The starting design is a 118-residue nanobody that sits against the strands and neighbouring loops of its target, subunit D of a putative formylmethanofuran dehydrogenase (FwdD). All structures and changes in binding described here are computed, not measured.

Target sequence: MPETQFILITGRSTKQGSSAHLGKDAQEYRDEVSTLQMNLKDIEAIGLQDGVQARVTSNYGSIVVKLKKTDIPQGIVFIPYGELSNALIGPDTQATGMPDSKGITVEVGRHD

Starting design: QWQLVESGGGLVQAGGSLRLSCTASGFTLSNFINGWYRQTAGNEREWVAFIFIGGSTVYADSVKGRFTISRDNAKNTVYLQMNSLKPEDTAVYYCAADENDTELTFHWGQGTPVTVSS

Predicted structure:
Amino acid sequence: MPETQFILITGRSTKQGSSAHLGKDAQEYRDEVSTLQMNLKDIEAIGLQDGVQARVTSNYGSIVVKLKKTDIPQGIVFIPYGELSNALIGPDTQATGMPDSKGITVEVGRHD
Amino acid sequence: QWQLVESGGGLVQAGGSLRLSCTASGFTLSNFINGWYRQTAGNEREWVAFIFIGGSTVYADSVKGRFTISRDNAKNTVYLQMNSLKPEDTAVYYCAADENDTELTFHWGQGTPVTVSS
Repeated sequence: MPETQFILITGRSTKQGSSAHLGKDAQEYRDEVSTLQMNLKDIEAIGLQDGVQARVTSNYGSIVVKLKKTDIPQGIVFIPYGELSNALIGPDTQATGMPDSKGITVEVGRHD
Repeated sequence: QWQLVESGGGLVQAGGSLRLSCTASGFTLSNFINGWYRQTAGNEREWVAFIFIGGSTVYADSVKGRFTISRDNAKNTVYLQMNSLKPEDTAVYYCAADENDTELTFHWGQGTPVTVSS
């Protein structure tokens, strides 16, 4: 069976942190916070391709993201903090509003 | 210049224990996600354990209950306590630190070898 479980890390969007303060394009921000960064070997191992949509599921919820290959080590995936990442993390952590990473287990698979 | 230096590896008999250390210089380790990976010959590095900025930890199934990751912020050091070691745990162990933003910069040490013999 291909490995479909990963450790999700969350964190700051660089579009928010580097240039977004100065009237940045809202669509560019929306694209970044709906993109899951993932190692190419992990993408291929679950039978998907760079740039396609995928379903990410945690104990709290499920979202649809676009995959982006990066040099992130195998076994972990990254999405910036935002509305989609909040759906995966659940209510107990949403009250803090933390931009820092959260470590949870997710499944990444096909979006039908 | 940012560096991670691992230590504590060596030869140990099955059932024994080792504590690995990873000390950072040039940056504050607690501002990053810290992790341990391991690599056997001919294979990719596999993750072993992470400690997150808020202090939560996760472990690979193969090491749960035997390994513990911890961090000493005053020493700028992350540890991997490895108990009940098995021959399967033989590998080069690497420390990593990751910025948690969309640039995703991973800093790696040079590795510390661990050999578990029966």

Numbering runs sequentially along each chain, without an antibody scheme. In the binder's CDR3 loop, N100 and T102 form backbone-to-backbone hydrogen bonds with target R12, while L104 rests against target Q37, I72 and F78. Binder I33 in CDR1 and F50 and F52 in CDR2 cover the hydrophobic target residues I9 and I76. Binder Y37, F106 and W108 gather around target P73, and framework residue E44 forms a salt bridge with target K41. Each variant is built on the working design, initially this sequence, and its replacements are kept only if it is predicted to do better.

Variant 1 carries F52L, D101R and L104P; predicted binding is greatly diminished. The original side chains cover separate patches, including target I9, R12 and F78, so the interface changes in several places at once. The variant has no reliable pose, which leaves its new contacts unknown and the loss unassigned.

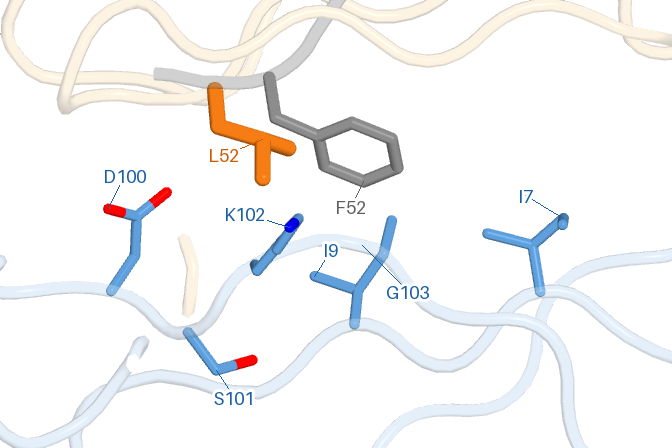
F52L is shown near target I7, I9 and K102, with the old side chain gray, the new one orange and target residues blue. Only one of the repeated predictions is pictured each time, with dashes for its possible hydrogen bonds; the description keeps to bonds found in a majority of the models.

With N100D, T102S and L104F, modelled engagement of the target wanes. Binder T102 fits among target S13, E32, F78 and P80. Serine keeps its hydroxyl but lacks its methyl group, while phenylalanine adds bulk at binder position 104. Poorer packing around target F78 is plausible, although no dependable pose confirms it.

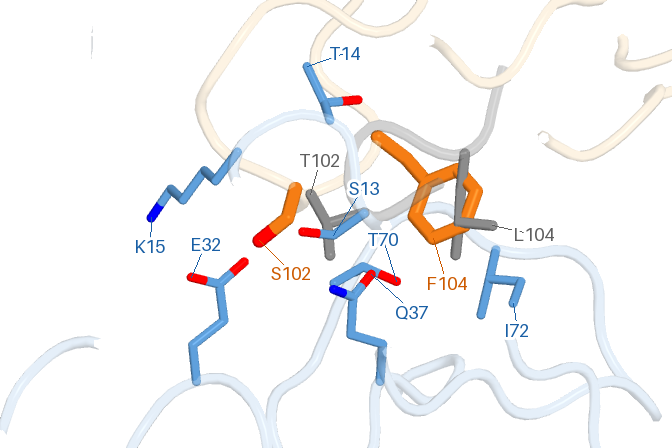
T102S and L104F are shown with target S13, E32, Q37 and I72.

Evaluating F50Y, N100Y and L104S suggests much poorer predicted binding. In the working design, L104 lies against the nonpolar side chains of target I72 and F78. A small, polar serine probably covers them poorly, but the variant's placement is uncertain and either tyrosine may contribute.

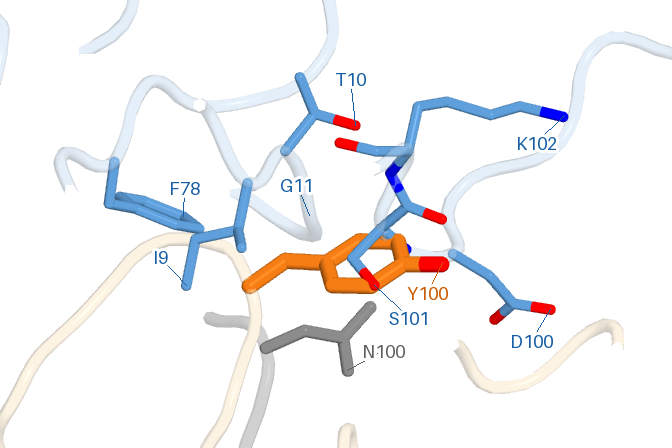
N100Y is laid onto the earlier design's pose near target I9, T10 and G11.

As a result of F52L, I53H and D101F, computed affinity decreases sharply. Binder I53 ordinarily touches target D100, and binder D101 lies against target R12 and T14. Phenylalanine may be a poor partner for that polar stretch, though the new contacts cannot be established.

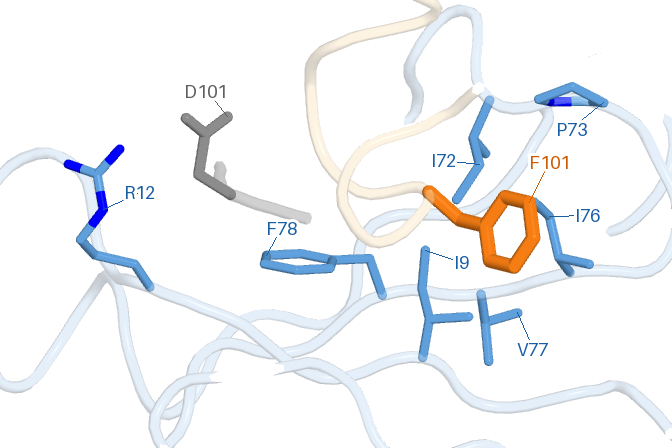
D101F is overlaid on the earlier design's pose with target R12, I76 and F78.

The variant with F50W, F52E and N100Y is predicted to underperform the working design by a wide margin. It enlarges the ring that meets target I76 and puts a charge where binder F52 covers target I9. Burying a carboxylate is costly, which may help explain why no convincing pose emerges.

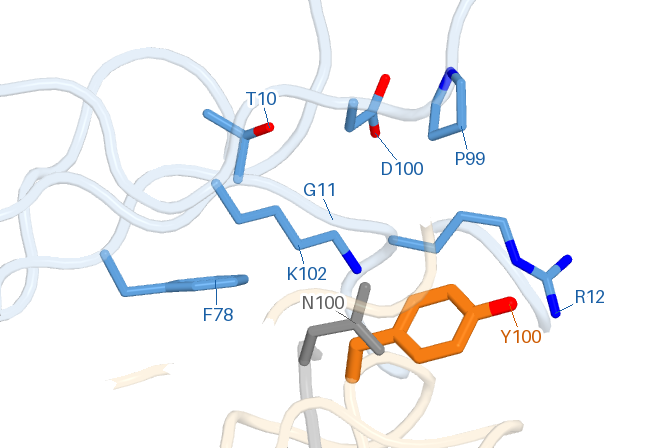
N100Y is shown beside target T10, G11 and R12.

Variant 6 combines F50D, F52Y and T102L; expected binding is much reduced. Aspartate brings charge to the position facing target I76, and leucine lacks the hydroxyl with which binder T102 bonds to target T14 and E32. Either could be costly in the starting arrangement, and no clear alternative arrangement appears.

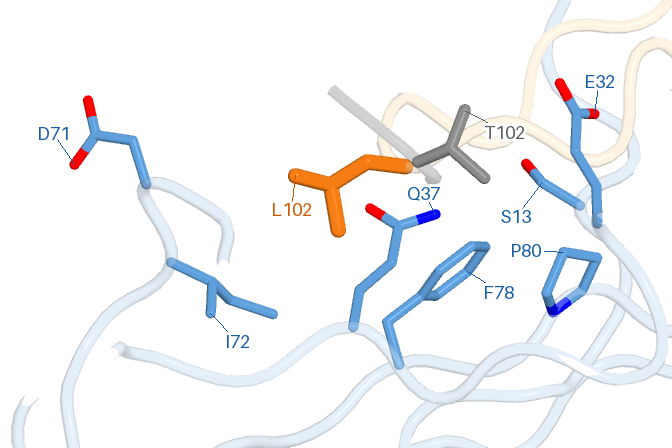
T102L is shown among target S13, E32, Q37 and F78.

Predicted engagement by the I53H, N100S and T102N variant falls steeply. Asparagine is polar like threonine, but its hydrogen-bonding atoms lie farther from the backbone and may not reproduce the bonds to target T14 and E32. Without a settled pose, this remains an inference.

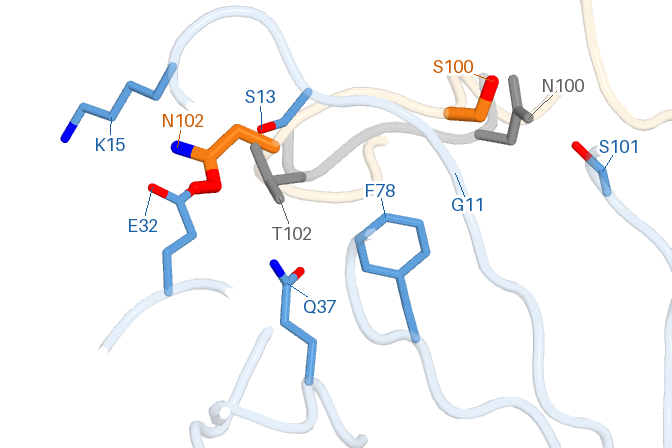
T102N and N100S are shown with target G11, S13 and E32.

For D98N, T102V and F106P, the prediction is far poorer binding. Binder D98 only grazes target I9, so the other replacements offer the readier explanations. Valine keeps threonine's shape without its hydroxyl, and proline removes the aromatic ring lying on target P73. The variant cannot be placed reliably, and the effects cannot be separated.

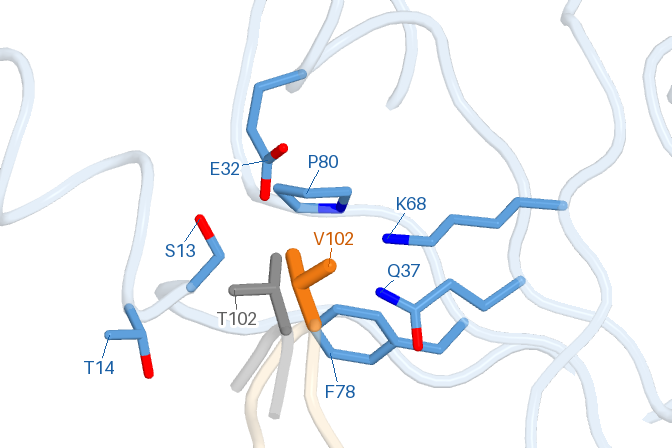
T102V is shown near target T14, E32 and F78.

With V58P, N100D and E103Q, computed affinity decreases. Binder V58 only brushes target I7 and G103, binder E103 scarcely reaches target T14, and binder N100 bonds to target R12 through backbone atoms that aspartate also has. These contacts do not explain the loss, and the new ones are uncertain.

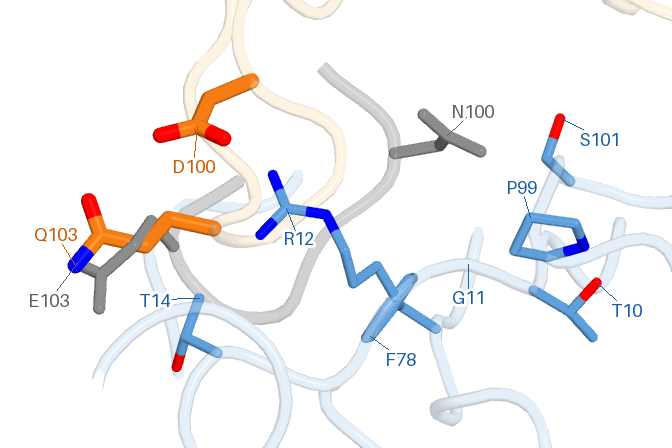
N100D and E103Q are laid onto the earlier design's pose beside target G11, R12 and T14.

Carrying F50V, D101Y and L104I, the binder is predicted to fall far short of the working design. Valine has less reach toward target I76, and isoleucine moves the branch point of the side chain facing target I72 and F78. Shape may therefore matter as well as hydrophobicity, although the tyrosine and an unresolved pose cloud that reading.

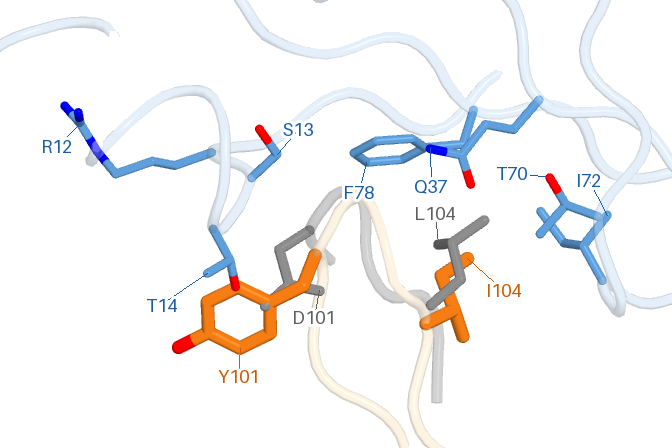
L104I and D101Y are shown with target R12, T14, I72 and F78.

Variant 11 introduces V58T, N100S and D101Y; modelled binding is greatly diminished. Once again an aromatic ring replaces the aspartate beside target R12 and T14. The recurrence suggests that such rings suit this position poorly, but none is tested alone or yields a trustworthy pose.

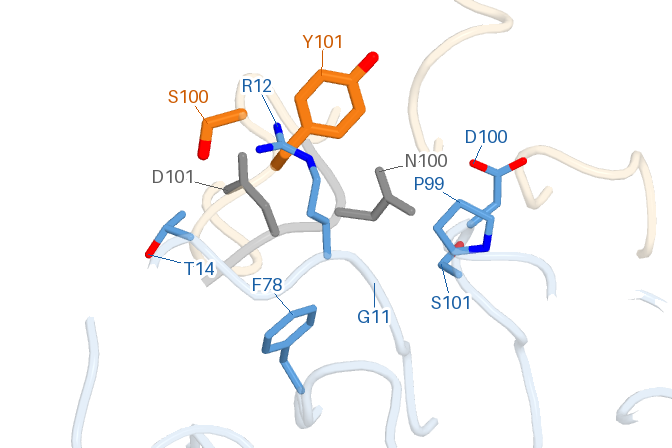
N100S and D101Y are overlaid on the earlier design's pose near target G11, R12 and T14.

Engagement by the N100Y, T102Q and L104K variant is expected to weaken severely. Lysine brings charge to the position that covers target I72 and F78, and tyrosine adds bulk where the loop runs close to target G11. Both could unseat CDR3, though where the loop ends up is unclear.

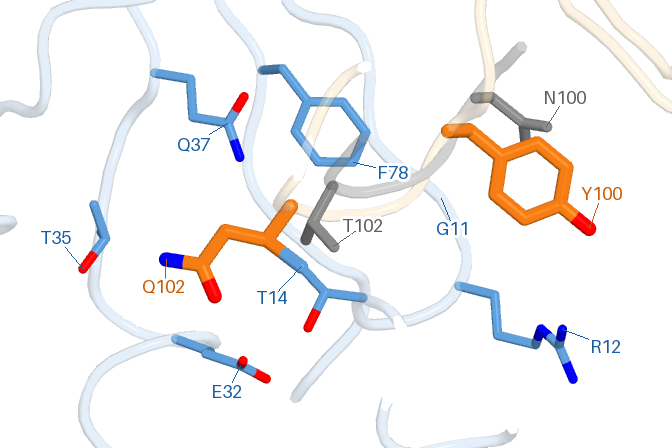
T102Q and N100Y are shown with target G11, R12, E32 and Q37.

Evaluating D101S, T102S and F106Y points to much weaker predicted binding. The changes are chemically modest, but they affect both the contacts along target R12 to T14 and the ring on target P73. Small disturbances may add up, although there is no firm pose to show how.

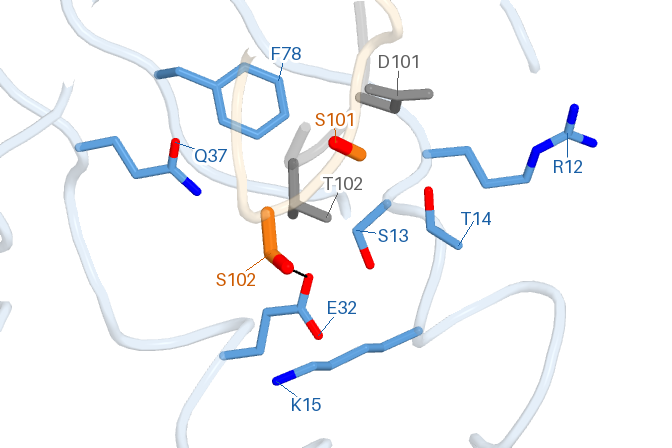
T102S and D101S are shown beside target R12, S13, T14 and E32.

As a result of N100Y, D101F and F106A, modelled affinity drops sharply. The variant adds large rings to the segment following target G11 and R12, and removes the one against target P73. Crowding at one site and lost packing at the other are possible causes, with the actual placement undetermined.

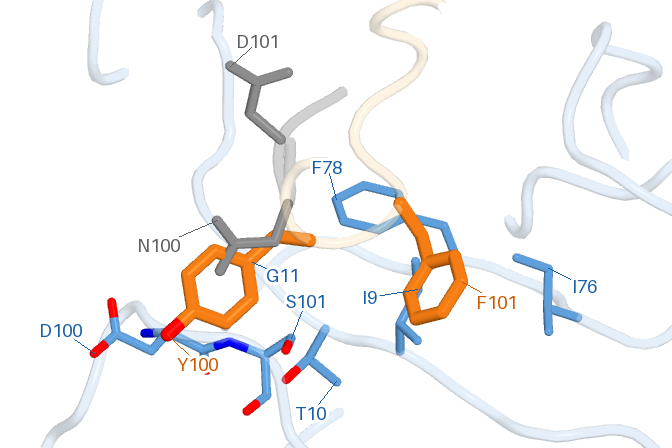
N100Y and D101F are laid onto the earlier design's pose with target I9, G11 and F78.

With F52L, N100S and E103G, the binder is predicted to underperform the working design. Leucine offers less surface than phenylalanine to target I9, K102 and G103, and glycine may loosen CDR3. No secure pose distinguishes these possibilities, and the working design is still the starting sequence.

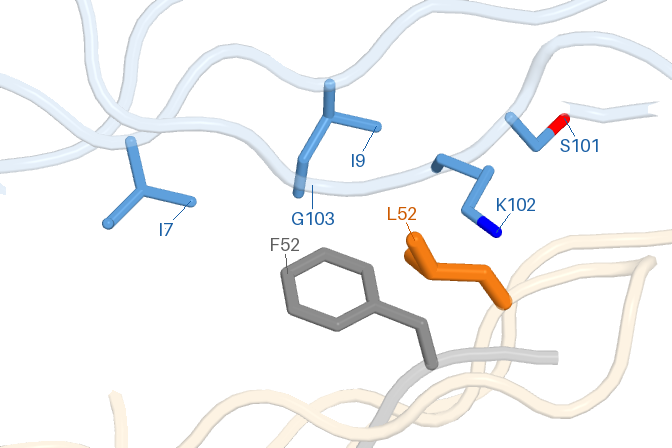
F52L is shown near target I7, I9, K102 and G103.

Variant 16 carries F52Y, D101G and T102S; computed binding is much diminished. Glycine removes the side chain lying on target R12 and T14, while serine trims its neighbour in the loop. The added flexibility may contribute to the lack of a well-defined pose.

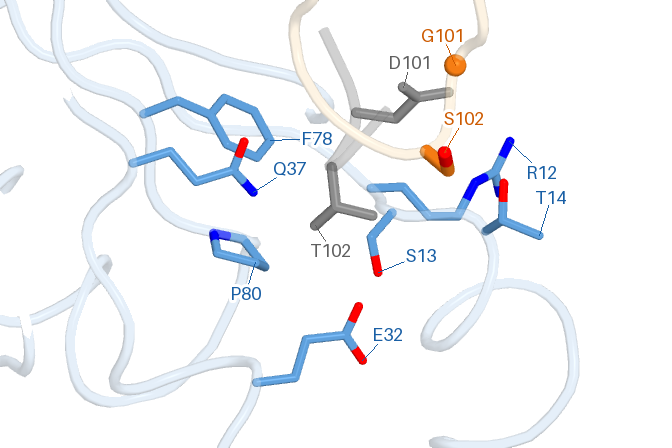
T102S and D101G are shown with target R12, T14, E32 and F78.

With N100A, D101R and L104P, predicted engagement of the target intensifies greatly, and this variant becomes the working design. The binder shifts on the target. Its P104 keeps leucine's contacts with target I72 and F78 but exchanges polar Q37 for nonpolar I9, surroundings that suit a compact hydrophobic ring. Binder A100 gives up the backbone bond to target R12 and only skims I9 and T10, while binder R101 now pairs its backbone with that of target R12.

Elsewhere, binder Y37 gains a hydrogen bond to the backbone of target Q74, binder E44 settles against that same residue, and binder F50 reaches target I7. The backbone of binder T102 loses its bond to target Q37. Proline may stiffen the loop in a useful shape, with alanine leaving room for the shift. Yet D101R and L104P also occur in variant 1, alongside F52L and without N100A, so their value appears to depend on context, and no single replacement can take the credit.

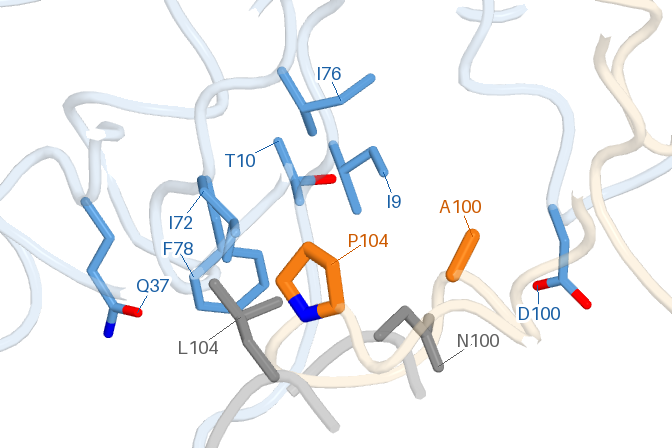
L104P and N100A are shown among target I9, T10, I72 and F78.

Evaluating F52L, E103G and T105N on this working design suggests far poorer predicted binding, so they are not kept. Binder T105 has no persistent target contact, but E103 now lies against target S13 and F78 and bonds to the backbone of target T14. Losing that side chain may outweigh any relief from its repulsion with target E32, though the variant has no reliable pose.

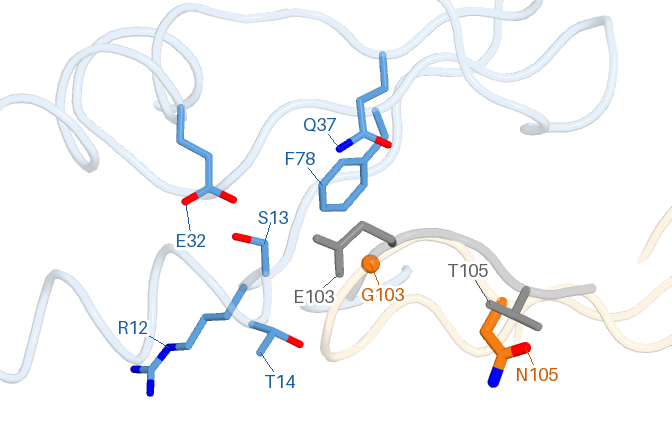
E103G and T105N are shown near target S13, T14, E32 and F78.

As a result of F52L, D98I and T102Y, predicted affinity increases, and all three replacements join the working design. The pose shifts again. Where binder D98 only grazes target I9, I98 rests against target I76, a sensible hydrophobic pairing. Binder L52 keeps phenylalanine's contact with target I7 but releases K102 and G103. Binder Y102 loses threonine's bond to the backbone of target R12 and makes only glancing contact with I9, R12 and F78.

In the framework, E44 trades its salt bridge with target K41 for hydrogen bonds to target N39 and Q74, and binder W47 moves from target I7 to Q74. Binder R101 also loses its backbone pairing with target R12. The new packing and framework bonds plausibly outweigh these losses, but the replacements are not tested separately.

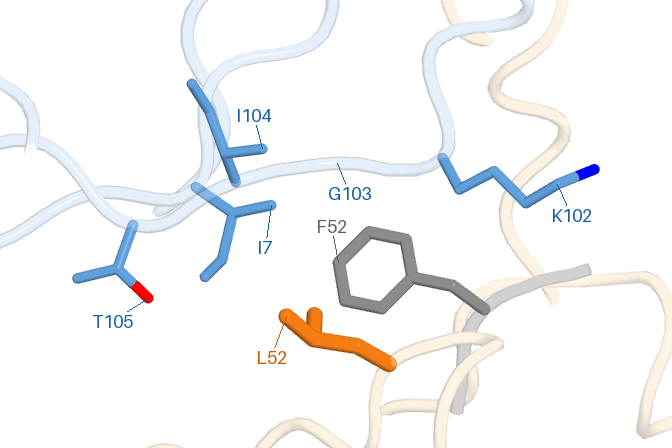
F52L is shown beside target I7, K102 and G103.

This working design is the best overall. It carries F52L, D98I, N100A, D101R, T102Y and L104P and is predicted to bind far better than the starting design, with moderate confidence in the modelled interface.

Final design: QWQLVESGGGLVQAGGSLRLSCTASGFTLSNFINGWYRQTAGNEREWVAFILIGGSTVYADSVKGRFTISRDNAKNTVYLQMNSLKPEDTAVYYCAAIEARYEPTFHWGQGTPVTVSS

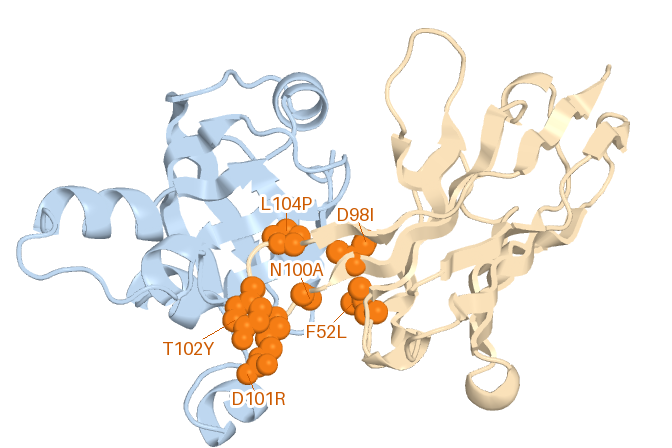
The whole final complex is shown with the target pale blue, the binder pale orange and the side chains that differ from the start as orange spheres.

The predictions favor a binder that covers the hydrophobic surface formed by target I7, I9, I72, I76 and F78. Binder P104 sits at its centre, supported by nonpolar I33, L52, V58 and I98, aromatic F50 and a small A100. Target P73 is met by the rings of binder Y37, F106 and W108. Polar side chains serve at the edges, where binder Y37 and E44 bond to target Q74, E44 also to target N39, and binder E103 to target T14. Backbone pairing with target R12 appears dispensable once the binder shifts, as does binder T102, although every variant that replaces it in the starting design loses ground.

The predictions disfavor variants with tyrosine at binder position 100, an aromatic ring at 101, serine or lysine at 104, or replacements of F50, I53, E103 or F106. These warnings all come from combined replacements, and F52L, D101R and L104P each appear in both losses and gains. What the predictions favor is therefore a combination: a CDR3 with compact side chains at 100 and 104 over the hydrophobic surface, aromatic residues around target P73, and hydrogen-bonding partners at the rim.